# Changing a minibinder against a YbaK domain protein, step by step

The target is a bacterial YbaK/aminoacyl-tRNA synthetase-associated domain-containing protein.

Target sequence: MQKIYDTLVQLHIPYQEHTHPAIFTSAEAAKYFEHIPGAHVKNLFLRNRNGNQHYLAVVLDHKKVDLKQLAKSLNESQLGFASPERLMKYLNVTPGSVSALGLIFDTAHHVNVLVDQDCAQYGSINLHPNDNTKTLTVGWSDFKKYLDWCGNPTRDIVFDARN

Starting binder sequence: SREIFEQMSIPTLIHSILLTIEMIELYEEMLSENEDRKGDEDYKWASRQLAMSKARLEMIIEILIKKIKEELQ

Predicted starting complex, target first:
């Protein structure tokens, strides 16, 4: 987690830090985020059918995700949730702390990042620094700069395909 | 965890319910699309997450109903 903060400083990315009790679900998060502006997202760690490709989807928390349509857009036959064992292997994190800020730990750049393009309209985004007692608010352009620094394959995706 | 929800306002509880429903629907879609992998640990983990989310939804709804009844007095 210190590496995340050091990288933000190295890149001259300002952030606002919010401290709260440990949050293990998005439902719990709602208590602490009701007064924090910016995009509130869910971080979905997904695998393909064979388990040889992994995706981190950063999606506005109120959006419904169509996994079948997402799989199709990625030329994947199926997408599924990746277990805690895969989270630890590729992102060095436990469930509940998954965020795109933790991509800095994927030194092999194995994880493919899928970003909800509608997050941009909020001007900033809220993410855990691999620590579920903290939330960092970062400007949207600075978050994109951070992702570019991490070096993982990244795509902007449309997630509003549901009725 | 129940304590956190009991401290929420009614609008925040409603928001928490909606977020929980969205995750339940997502887990249900994933499980239905991956039935050929029921023996996979990733599938089993997601199945447990669905069960836990459903239990959480019931708890949050119970708390919401209690608060609404208190507010109507």
């Amino acid at each position: 987690m210190q590496k995340i903060y050091d990288t933000l400083v190295q890149l001259h990315i300002p952030y606002q830090e919010h401290t709260h009790p440990a949050i293990f679900t998005s439902a719990e998060a709602a208590k602490y985020f009701e007064h924090i502006p910016g995009a509130h997202v869910k971080n979905l760690f997904l695998r393909n059918r064979n388990g040889n490709q992994h995706y981190l989807a950063v999606v506005l928390d109120h959006k419904k995700v169509d996994l079948k349509q997402l799989a199709k857009s990625l030329n994947e036959s199926q997408l599924g949730f990746a277990s805690p064992e895969r989270l630890m292997k590729y992102l060095n994190v436990t469930p509940g702390s998954v965020s795109a800020l933790g991509l800095i730990f994927d030194t092999a750049h194995h994880v493919n990042v899928l970003v909800d393009q509608d997050c941009a309209q909020y001007g900033s985004i809220n993410l855990h620094p691999n620590d579920n007692t903290k939330t960092l608010t970062v400007g949207w352009s600075d978050f994109k700069k951070y992702l570019d620094w991490c070096g993982n394959p990244t795509r902007d995706i449309v997630f509003d395909a549901r009725n | 965890s129940r304590e956190i929800f009991e401290q929420m306002s009614i609008p925040t509880l409603i928001h928490s319910i909606l977020l929980t429903i969205e995750m339940i629907e997502l887990y249900e879609e994933m499980l239905s699309e991956n039935e050929d992998r029921k023996g996979d640990e990733d599938y089993k983990w997601a199945s447990r997450q669905l069960a836990m989310s459903k239990a959480r939804l019931e708890m949050i709804i119970e708390i919401l109903i209690k608060k609404i009844k208190e507010e109507l007095q």

Every structure and binding outcome here is computed, and none is measured.

## Step 1: Lysine in place of Phe5, tyrosine in place of Gln7 and Asp42

With these changes in the binder, predicted binding is much worse. In the parent sequence, the best design so far, first-helix Phe5 and Gln7 rest against target Ala27, Glu28 and Lys31, while third-helix Asp42 forms salt bridges with target Arg47 and Arg86. The variant cannot be placed reliably on the target, so lost packing and charge pairing are only possible explanations.

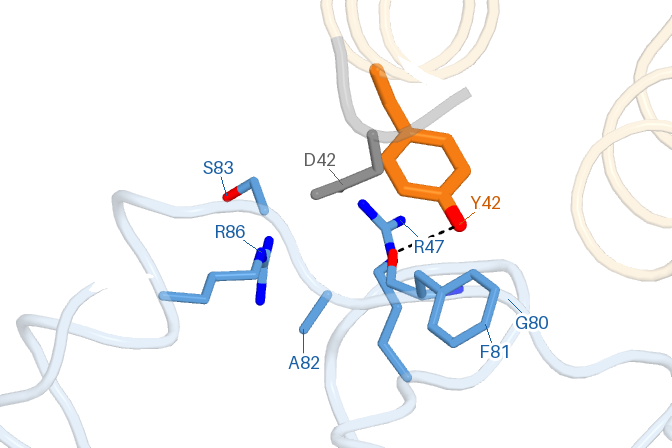
Tyrosine in place of Asp42 near target Arg47, Ser83 and Arg86, with the old side chain gray, the new one orange and target residues blue. Only one of the repeated predictions is pictured each time, with dashes for its possible hydrogen bonds; some don't hold up in repeat predictions, and the text doesn't count them.

## Step 2: Arginine in place of Tyr27, aspartate in place of Glu33

Following these second-helix changes, the modelled complex is less stable. Arg27 still lies against target Phe81, and Asp33 adds a salt bridge to target Lys68. The contacts do not explain the loss, although arginine may suit the phenyl ring less well than tyrosine does. The parent sequence stays.

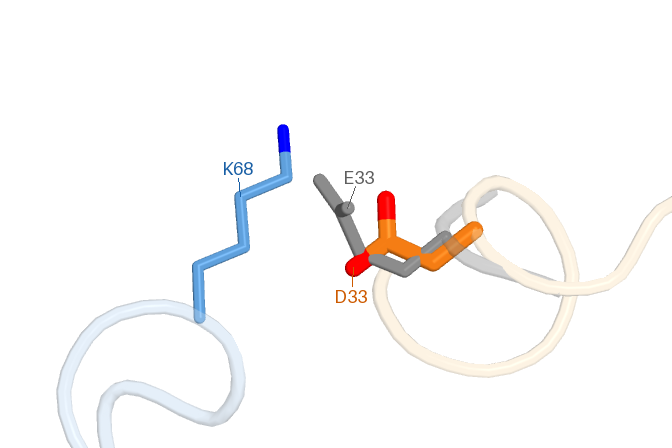
Aspartate in place of Glu33, beside target Lys68.

## Step 3: Glycine in place of Glu29, tyrosine in place of Asn34, serine in place of Asp42

This variant loses predicted affinity and is dropped. Gly29 gives up a salt bridge to target Arg162 and hydrogen bonds to the target backbone, and glycine may also loosen the second helix. In the following loop, Tyr34 loses a hydrogen bond to target Leu79, while Ser42 cannot pair with the target's arginines. Any of these could contribute.

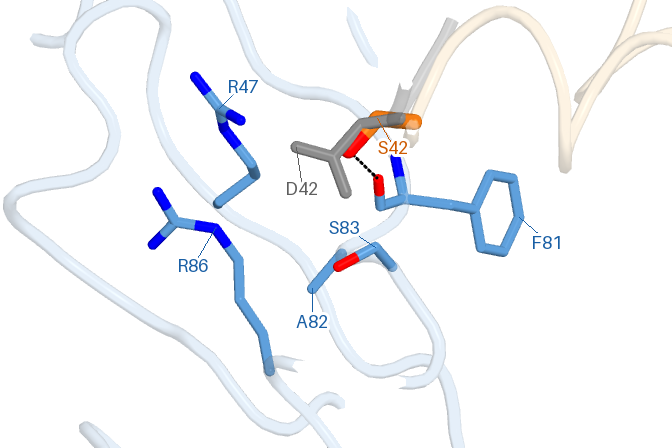
Serine in place of Asp42, with target Arg47, Phe81 and Arg86.

## Step 4: Methionine in place of Gln7, aspartate in place of Glu22

The computed verdict on this pair is that it makes little difference. Met7 stays in touch with target Lys31 through a backbone hydrogen bond. On the second helix, Asp22 trades a salt bridge with target Lys42 for one with Arg162, perhaps an even exchange. Neither change is kept.

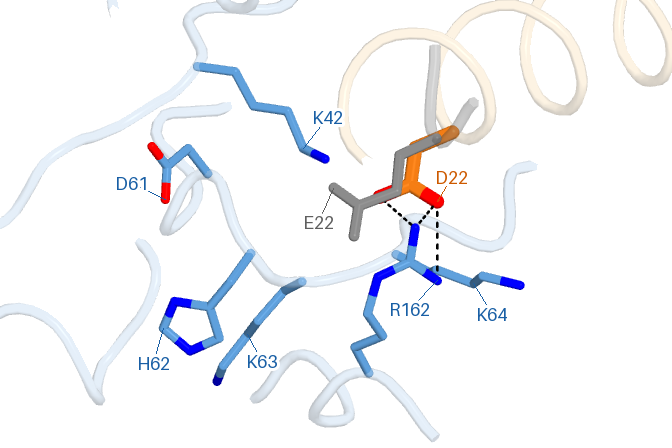
Aspartate in place of Glu22, among target Lys42, Lys64 and Arg162.

## Step 5: Isoleucine in place of Tyr27, tyrosine in place of Glu29, serine in place of Trp45

The predicted effect on binding is unfavorable, and the parent sequence stands. Third-helix Trp45 covers target Phe81, Ser83, Pro84 and Pro95, whereas the small serine only grazes Pro84. Tyr29 retains some packing but loses the glutamate's polar bonds. Since Ile27 still meets target Phe81, the other two changes look the likelier causes.

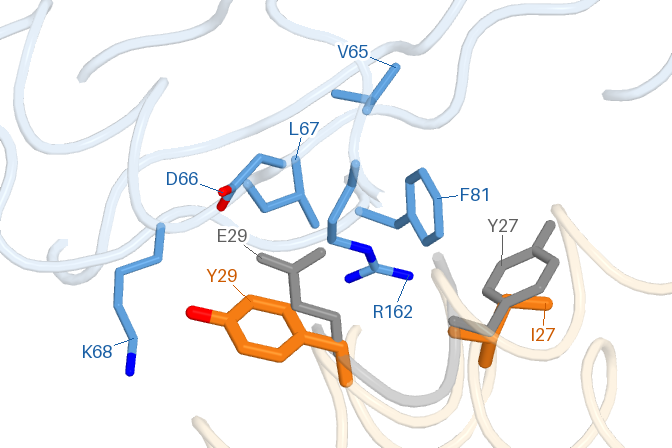
Tyrosine in place of Glu29 and isoleucine in place of Tyr27, with target Leu67, Lys68 and Phe81.

## Step 6: Asparagine in place of Leu26, tyrosine in place of Glu33

Modelled binding worsens with these changes. Second-helix Leu26 sits in a hydrophobic patch of target Leu44, Val65, Leu67 and Phe81, and polar asparagine reaches only Leu67 and Phe81. Binder Glu29 also loses its hydrogen bonds to the target backbone. A hydrogen bond from Tyr33 to target Lys68 apparently cannot compensate, and the pair is discarded.

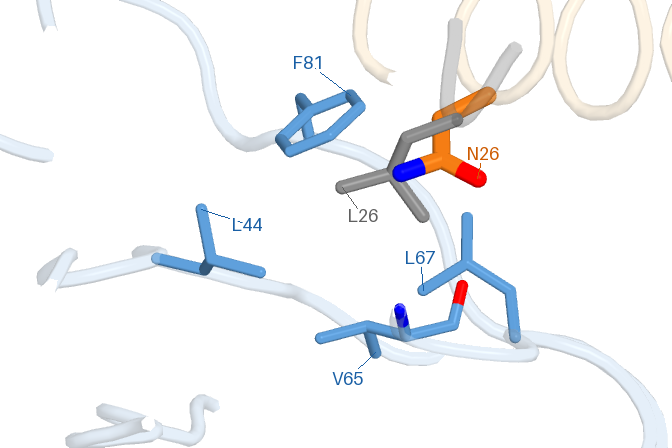
Asparagine in place of Leu26, with target Leu44, Val65, Leu67 and Phe81.

## Step 7: Methionine in place of Leu26, asparagine in place of Asp42 and Ala46

After these changes, the complex is predicted to be far less stable, so none is kept. Asn42 has aspartate's shape without its charge, and the salt bridges to target Arg47 and Arg86 disappear. Met26 loses touch with target Leu44. Both Asn42 and third-helix Asn46 bond to the backbone of target Phe81, which suggests that new hydrogen bonds need not repay lost charge pairing and packing.

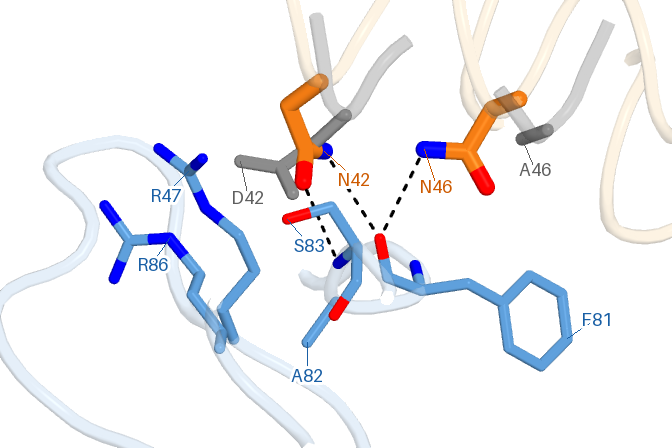
Asparagine in place of Asp42 and Ala46, near target Arg47, Phe81 and Arg86.

## Step 8: Alanine in place of Leu19, glutamate in place of Asp36

The variant shows a loss of predicted affinity and is set aside. Second-helix Leu19 leans on target Ser26 and Asp61, but alanine hardly reaches Ser26. Loop residue Glu36 preserves the salt bridge to target Arg49, so the missing bulk at position 19 is the more plausible cause, despite new contacts nearby.

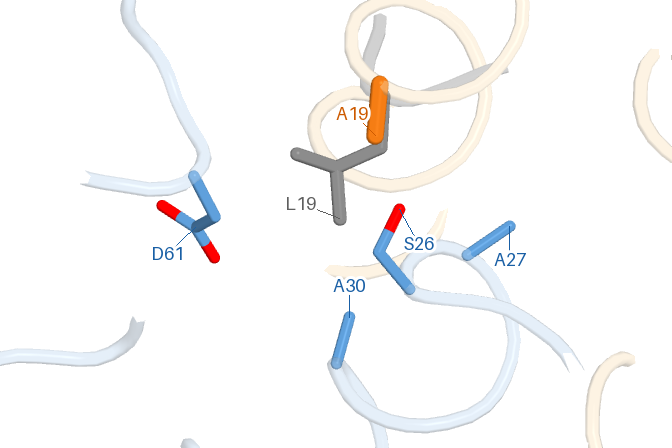
Alanine in place of Leu19, with target Ser26 and Asp61.

## Step 9: Asparagine in place of Ser1, tyrosine in place of Asp40, glycine in place of Trp45

This combination is computed to be strongly detrimental, and the parent sequence remains. Loop residue Tyr40 forfeits a salt bridge to target Arg47, and Gly45 gives up all of the tryptophan's packing. Binder Leu26 and Met30 lose contacts too, suggesting that the disturbance spreads. The binder's first residue only brushes target Glu28 either way.

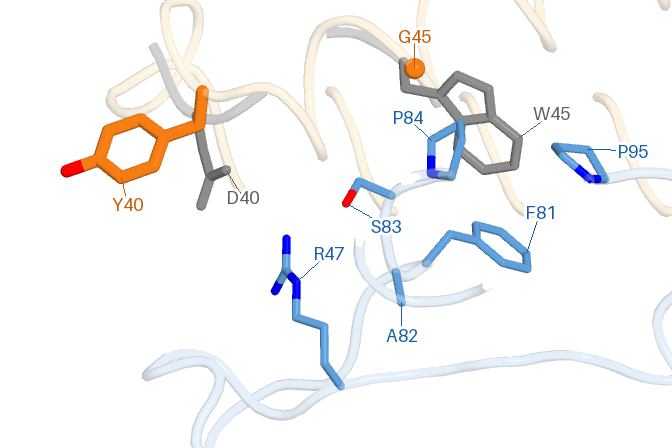
Glycine in place of Trp45 and tyrosine in place of Asp40, with target Arg47, Pro84 and Pro95.

## Step 10: Glutamate in place of Met30, aspartate in place of Glu33

The expected effect on binding is favorable, and both changes enter the parent sequence. Second-helix Met30 lies against target Leu67, Gly80 and Phe81. Glutamate keeps the Gly80 contact, forms a salt bridge with target Arg47 and hydrogen-bonds to the Phe81 backbone. Asp33 pairs with target Lys68.

Acids appear to suit this basic surface. Asp33 makes the same bridge in the weaker variant of step 2, which hints that Glu30 matters, but neither change is tested alone.

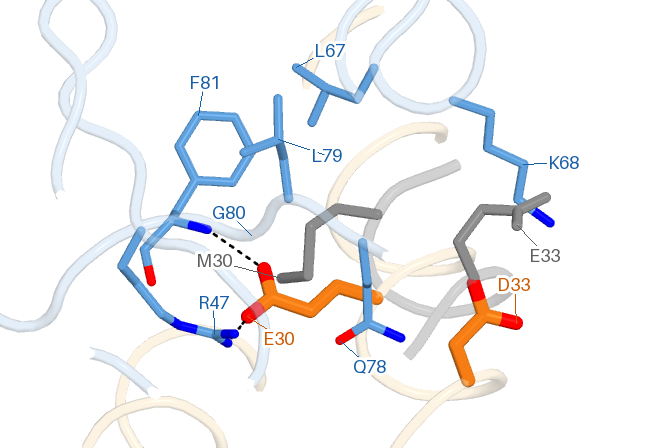
Glutamate in place of Met30 and aspartate in place of Glu33, with target Arg47, Lys68 and Phe81.

## Step 11: Alanine in place of Thr12 and His15

Predicted binding is worse than for the new parent sequence, which is retained. Early in the second helix, Thr12 hydrogen-bonds to target Glu34, while His15 bonds to target Asp61 and touches His62. Alanine side chains can make neither bond and offer little surface, which probably accounts for the decline.

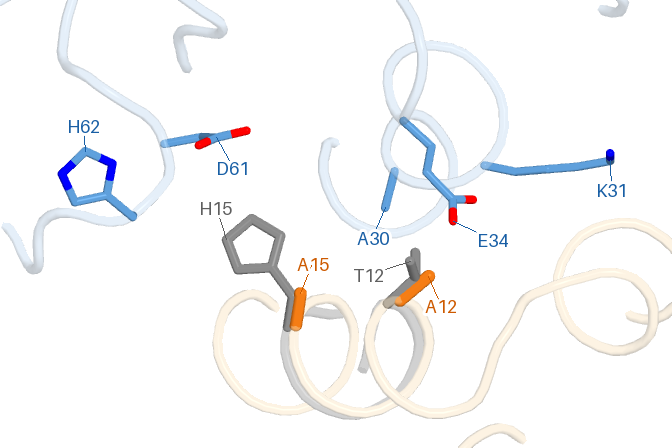
Alanine in place of Thr12 and His15, near target Glu34, Asp61 and His62.

## Step 12: Phenylalanine in place of Ile4, leucine in place of Met8

With this pair, the modelled complex is much less stable, and both are dropped. First-helix Phe4 keeps its hold on target Glu28 and Lys31 and adds Tyr32. Leu8, in the adjoining loop, loses target Glu28, and binder Asn34 loses a hydrogen bond to target Arg49. These modest differences do not readily explain so large a decline.

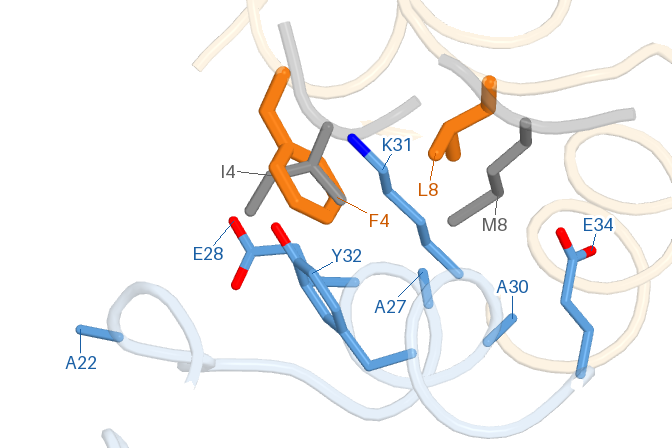
Phenylalanine in place of Ile4 and leucine in place of Met8, with target Glu28, Lys31 and Tyr32.

## Step 13: Aspartate in place of Ser1, valine in place of Phe5, leucine in place of Tyr27

Predicted affinity falls sharply for this variant, leaving the parent sequence unchanged. Val5 no longer reaches target Ala27 and Glu28, and binder Ile4 slips off target Lys31. Leu27 still meets target Phe81, and Asp1 gains a backbone hydrogen bond to target Glu28. Poorer seating of the first helix is a reasonable inference.

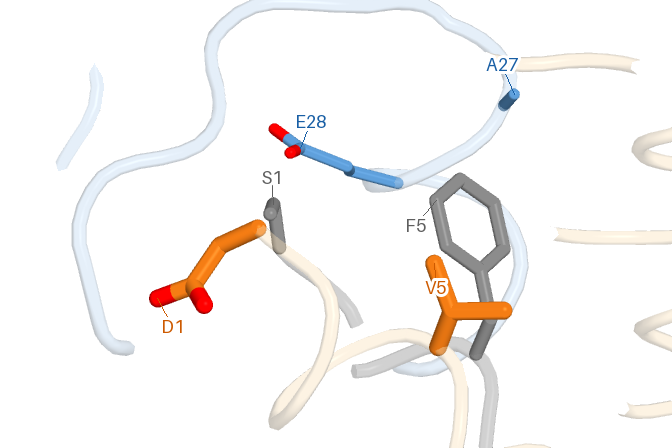
Valine in place of Phe5 and aspartate in place of Ser1, beside target Ala27 and Glu28.

## Step 14: Aspartate in place of Glu22, arginine in place of Glu41, isoleucine in place of Asp42

The prediction judges these changes detrimental, and none is carried forward. Third-helix Arg41 turns a like-charge encounter with target Glu85 into a salt bridge, and Asp22 keeps the bridge to target Lys42. Ile42, however, loses the bridges to target Arg47 and Arg86 and the hydrogen bonds to Ser83. That network seems worth more than the repaired charge next door.

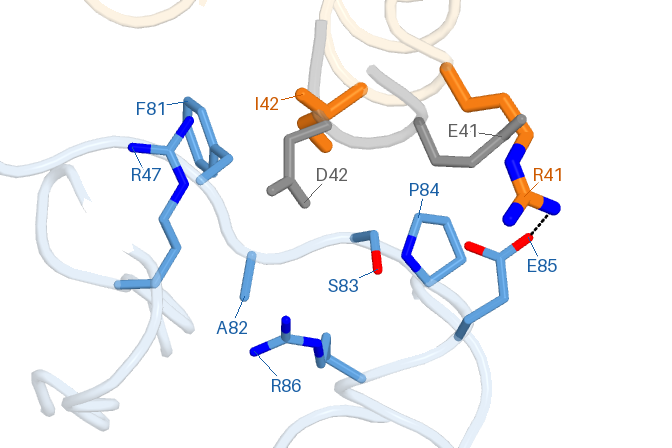
Isoleucine in place of Asp42 and arginine in place of Glu41, with target Arg47, Glu85 and Arg86.

## Step 15: Arginine in place of Phe5, tyrosine in place of Gln7, tryptophan in place of Leu26

The computed effect on binding is highly unfavorable, so the parent sequence holds. Trp26 extends across the target's hydrophobic patch to Leu44 and Val65. Yet Arg5 finds no lasting partner, Tyr7 only skims target Lys31, and binder Ile4 and Met8 lose packing. As in steps 1 and 13, a large loss accompanies replacement of Phe5, though always alongside other changes.

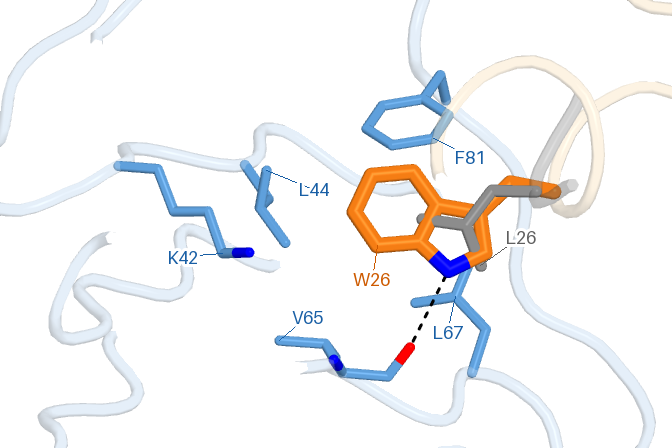
Tryptophan in place of Leu26, among target Leu44, Val65, Leu67 and Phe81.

## Step 16: Phenylalanine in place of His15, aspartate in place of Glu22, valine in place of Ala46

Predicted binding improves, and all three changes join the parent sequence. Phe15 gives up histidine's hydrogen bond to target Asp61 and lies against target Ala30 and His62. Asp22 still touches target Lys64 but loses its bonds to Lys42 and Val65, while Val46 makes only glancing contact with target Phe81. Nonpolar packing by Phe15 may outweigh the lost bonds, but the credit cannot be assigned to one change.

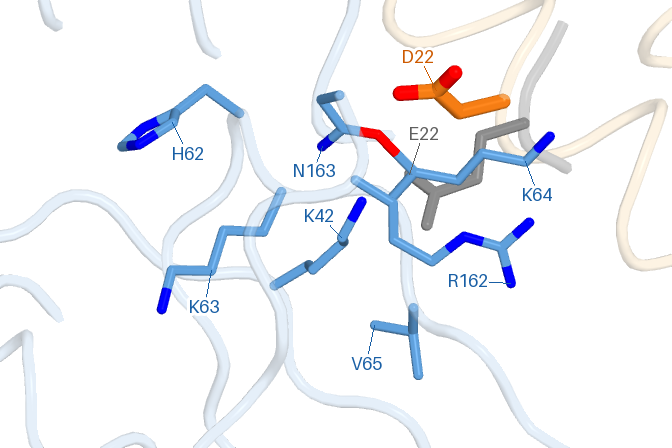
Aspartate in place of Glu22, with target Lys42, Lys64 and Val65.

## Step 17: Glutamate in place of Gln7, tyrosine in place of Trp45

Following these changes, the modelled complex is about equally stable, and neither is adopted. Glu7 adds a salt bridge to target Lys31 with no evident net benefit. Tyr45 stays on target Ser83 and Pro84 and exchanges Pro95 for Ala82, suggesting that another aromatic ring can do the tryptophan's job.

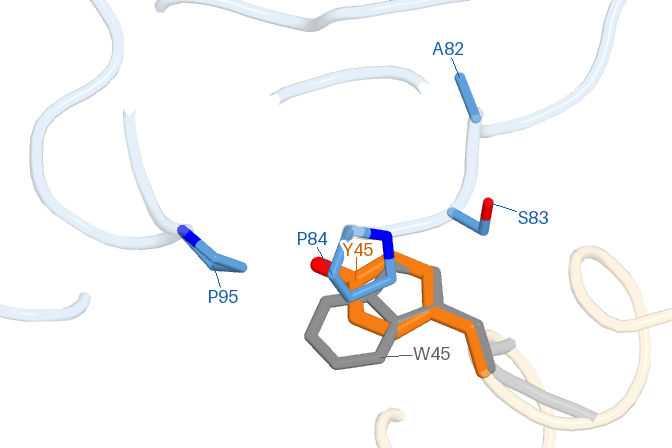
Tyrosine in place of Trp45, with target Ala82, Ser83, Pro84 and Pro95.

## Step 18: Histidine in place of Phe15 and Glu41, methionine in place of Glu30

This variant suffers a large loss of predicted affinity and is discarded. Positions 15 and 30 return to their starting residues: His15 scarcely meets the target, and Met30 lacks the bonds to target Arg47 and the Phe81 backbone. His41 gains a hydrogen bond to target Glu85. The result supports the value of Phe15, Glu30 or both, without separating them.

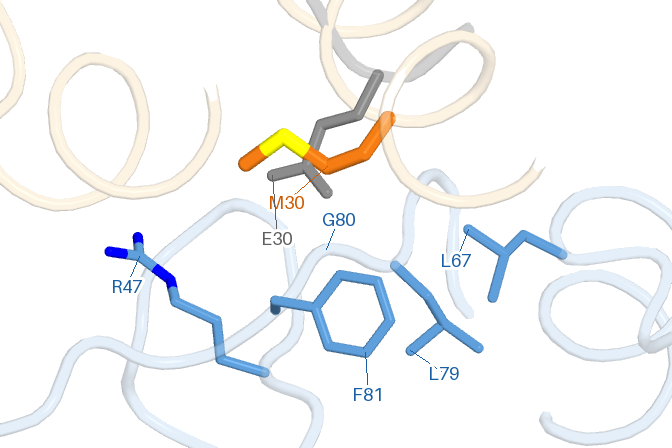
Methionine in place of Glu30, near target Arg47, Gly80 and Phe81.

## Step 19: Tyrosine in place of Trp45, asparagine in place of Leu72

The pair is predicted to be essentially inconsequential, and the parent sequence stays. Tyr45 again rests on target Ala82, Ser83 and Pro84, reinforcing the lesson of step 17. Position 72, at the end of the binder's third helix, has no persistent contact with the target before or after.

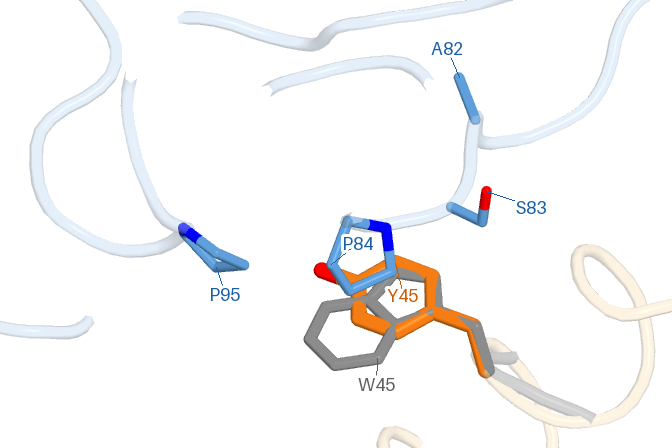
Tyrosine in place of Trp45, beside target Ala82, Ser83, Pro84 and Pro95.

## The resulting design and what the target wants

Best sequence overall: SREIFEQMSIPTLIFSILLTIDMIELYEEELSDNEDRKGDEDYKWVSRQLAMSKARLEMIIEILIKKIKEELQ

This design carries Glu30 and Asp33 from step 10 and Phe15, Asp22 and Val46 from step 16. It is predicted to bind far better than the start, with a confidently modelled interface.

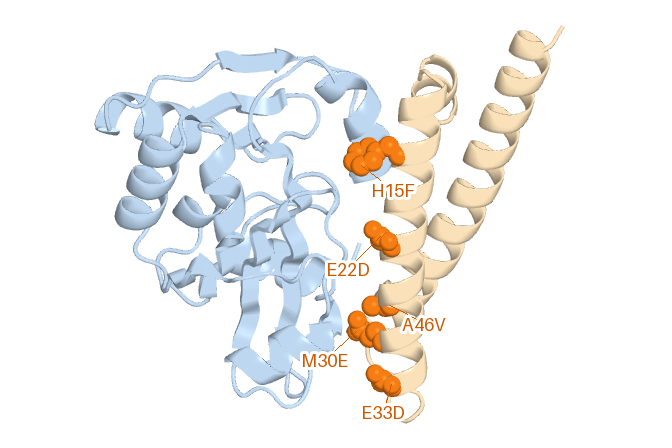
The whole final complex, with the target pale blue, the binder pale orange and side chains that differ from the start as orange spheres.

The predictions favor acids facing the target's basic residues: binder Asp42 against Arg47 and Arg86, binder Glu30 against Arg47, and binder Glu29 and Asp33 against Lys68.

They also favor substantial nonpolar side chains. These are binder Phe5 on target Ala27 and Glu28, supported by binder Ile4 and Met8; Phe15 on target Ala30 and His62; Leu19 on target Ser26; and Leu26 and Tyr27 around target Phe81. Binder position 45 appears to need an aromatic ring over target Pro84, either tryptophan or tyrosine, while positions 7, 22 and 72 show some tolerance.

The predictions argue against removing the charge of binder Asp42, replacing Phe5, making position 26 polar, or trimming positions 12, 15, 19 and 45 to very small side chains. Because every step combines changes, these preferences are inferences, best supported where they recur, as at binder positions 5, 42 and 45.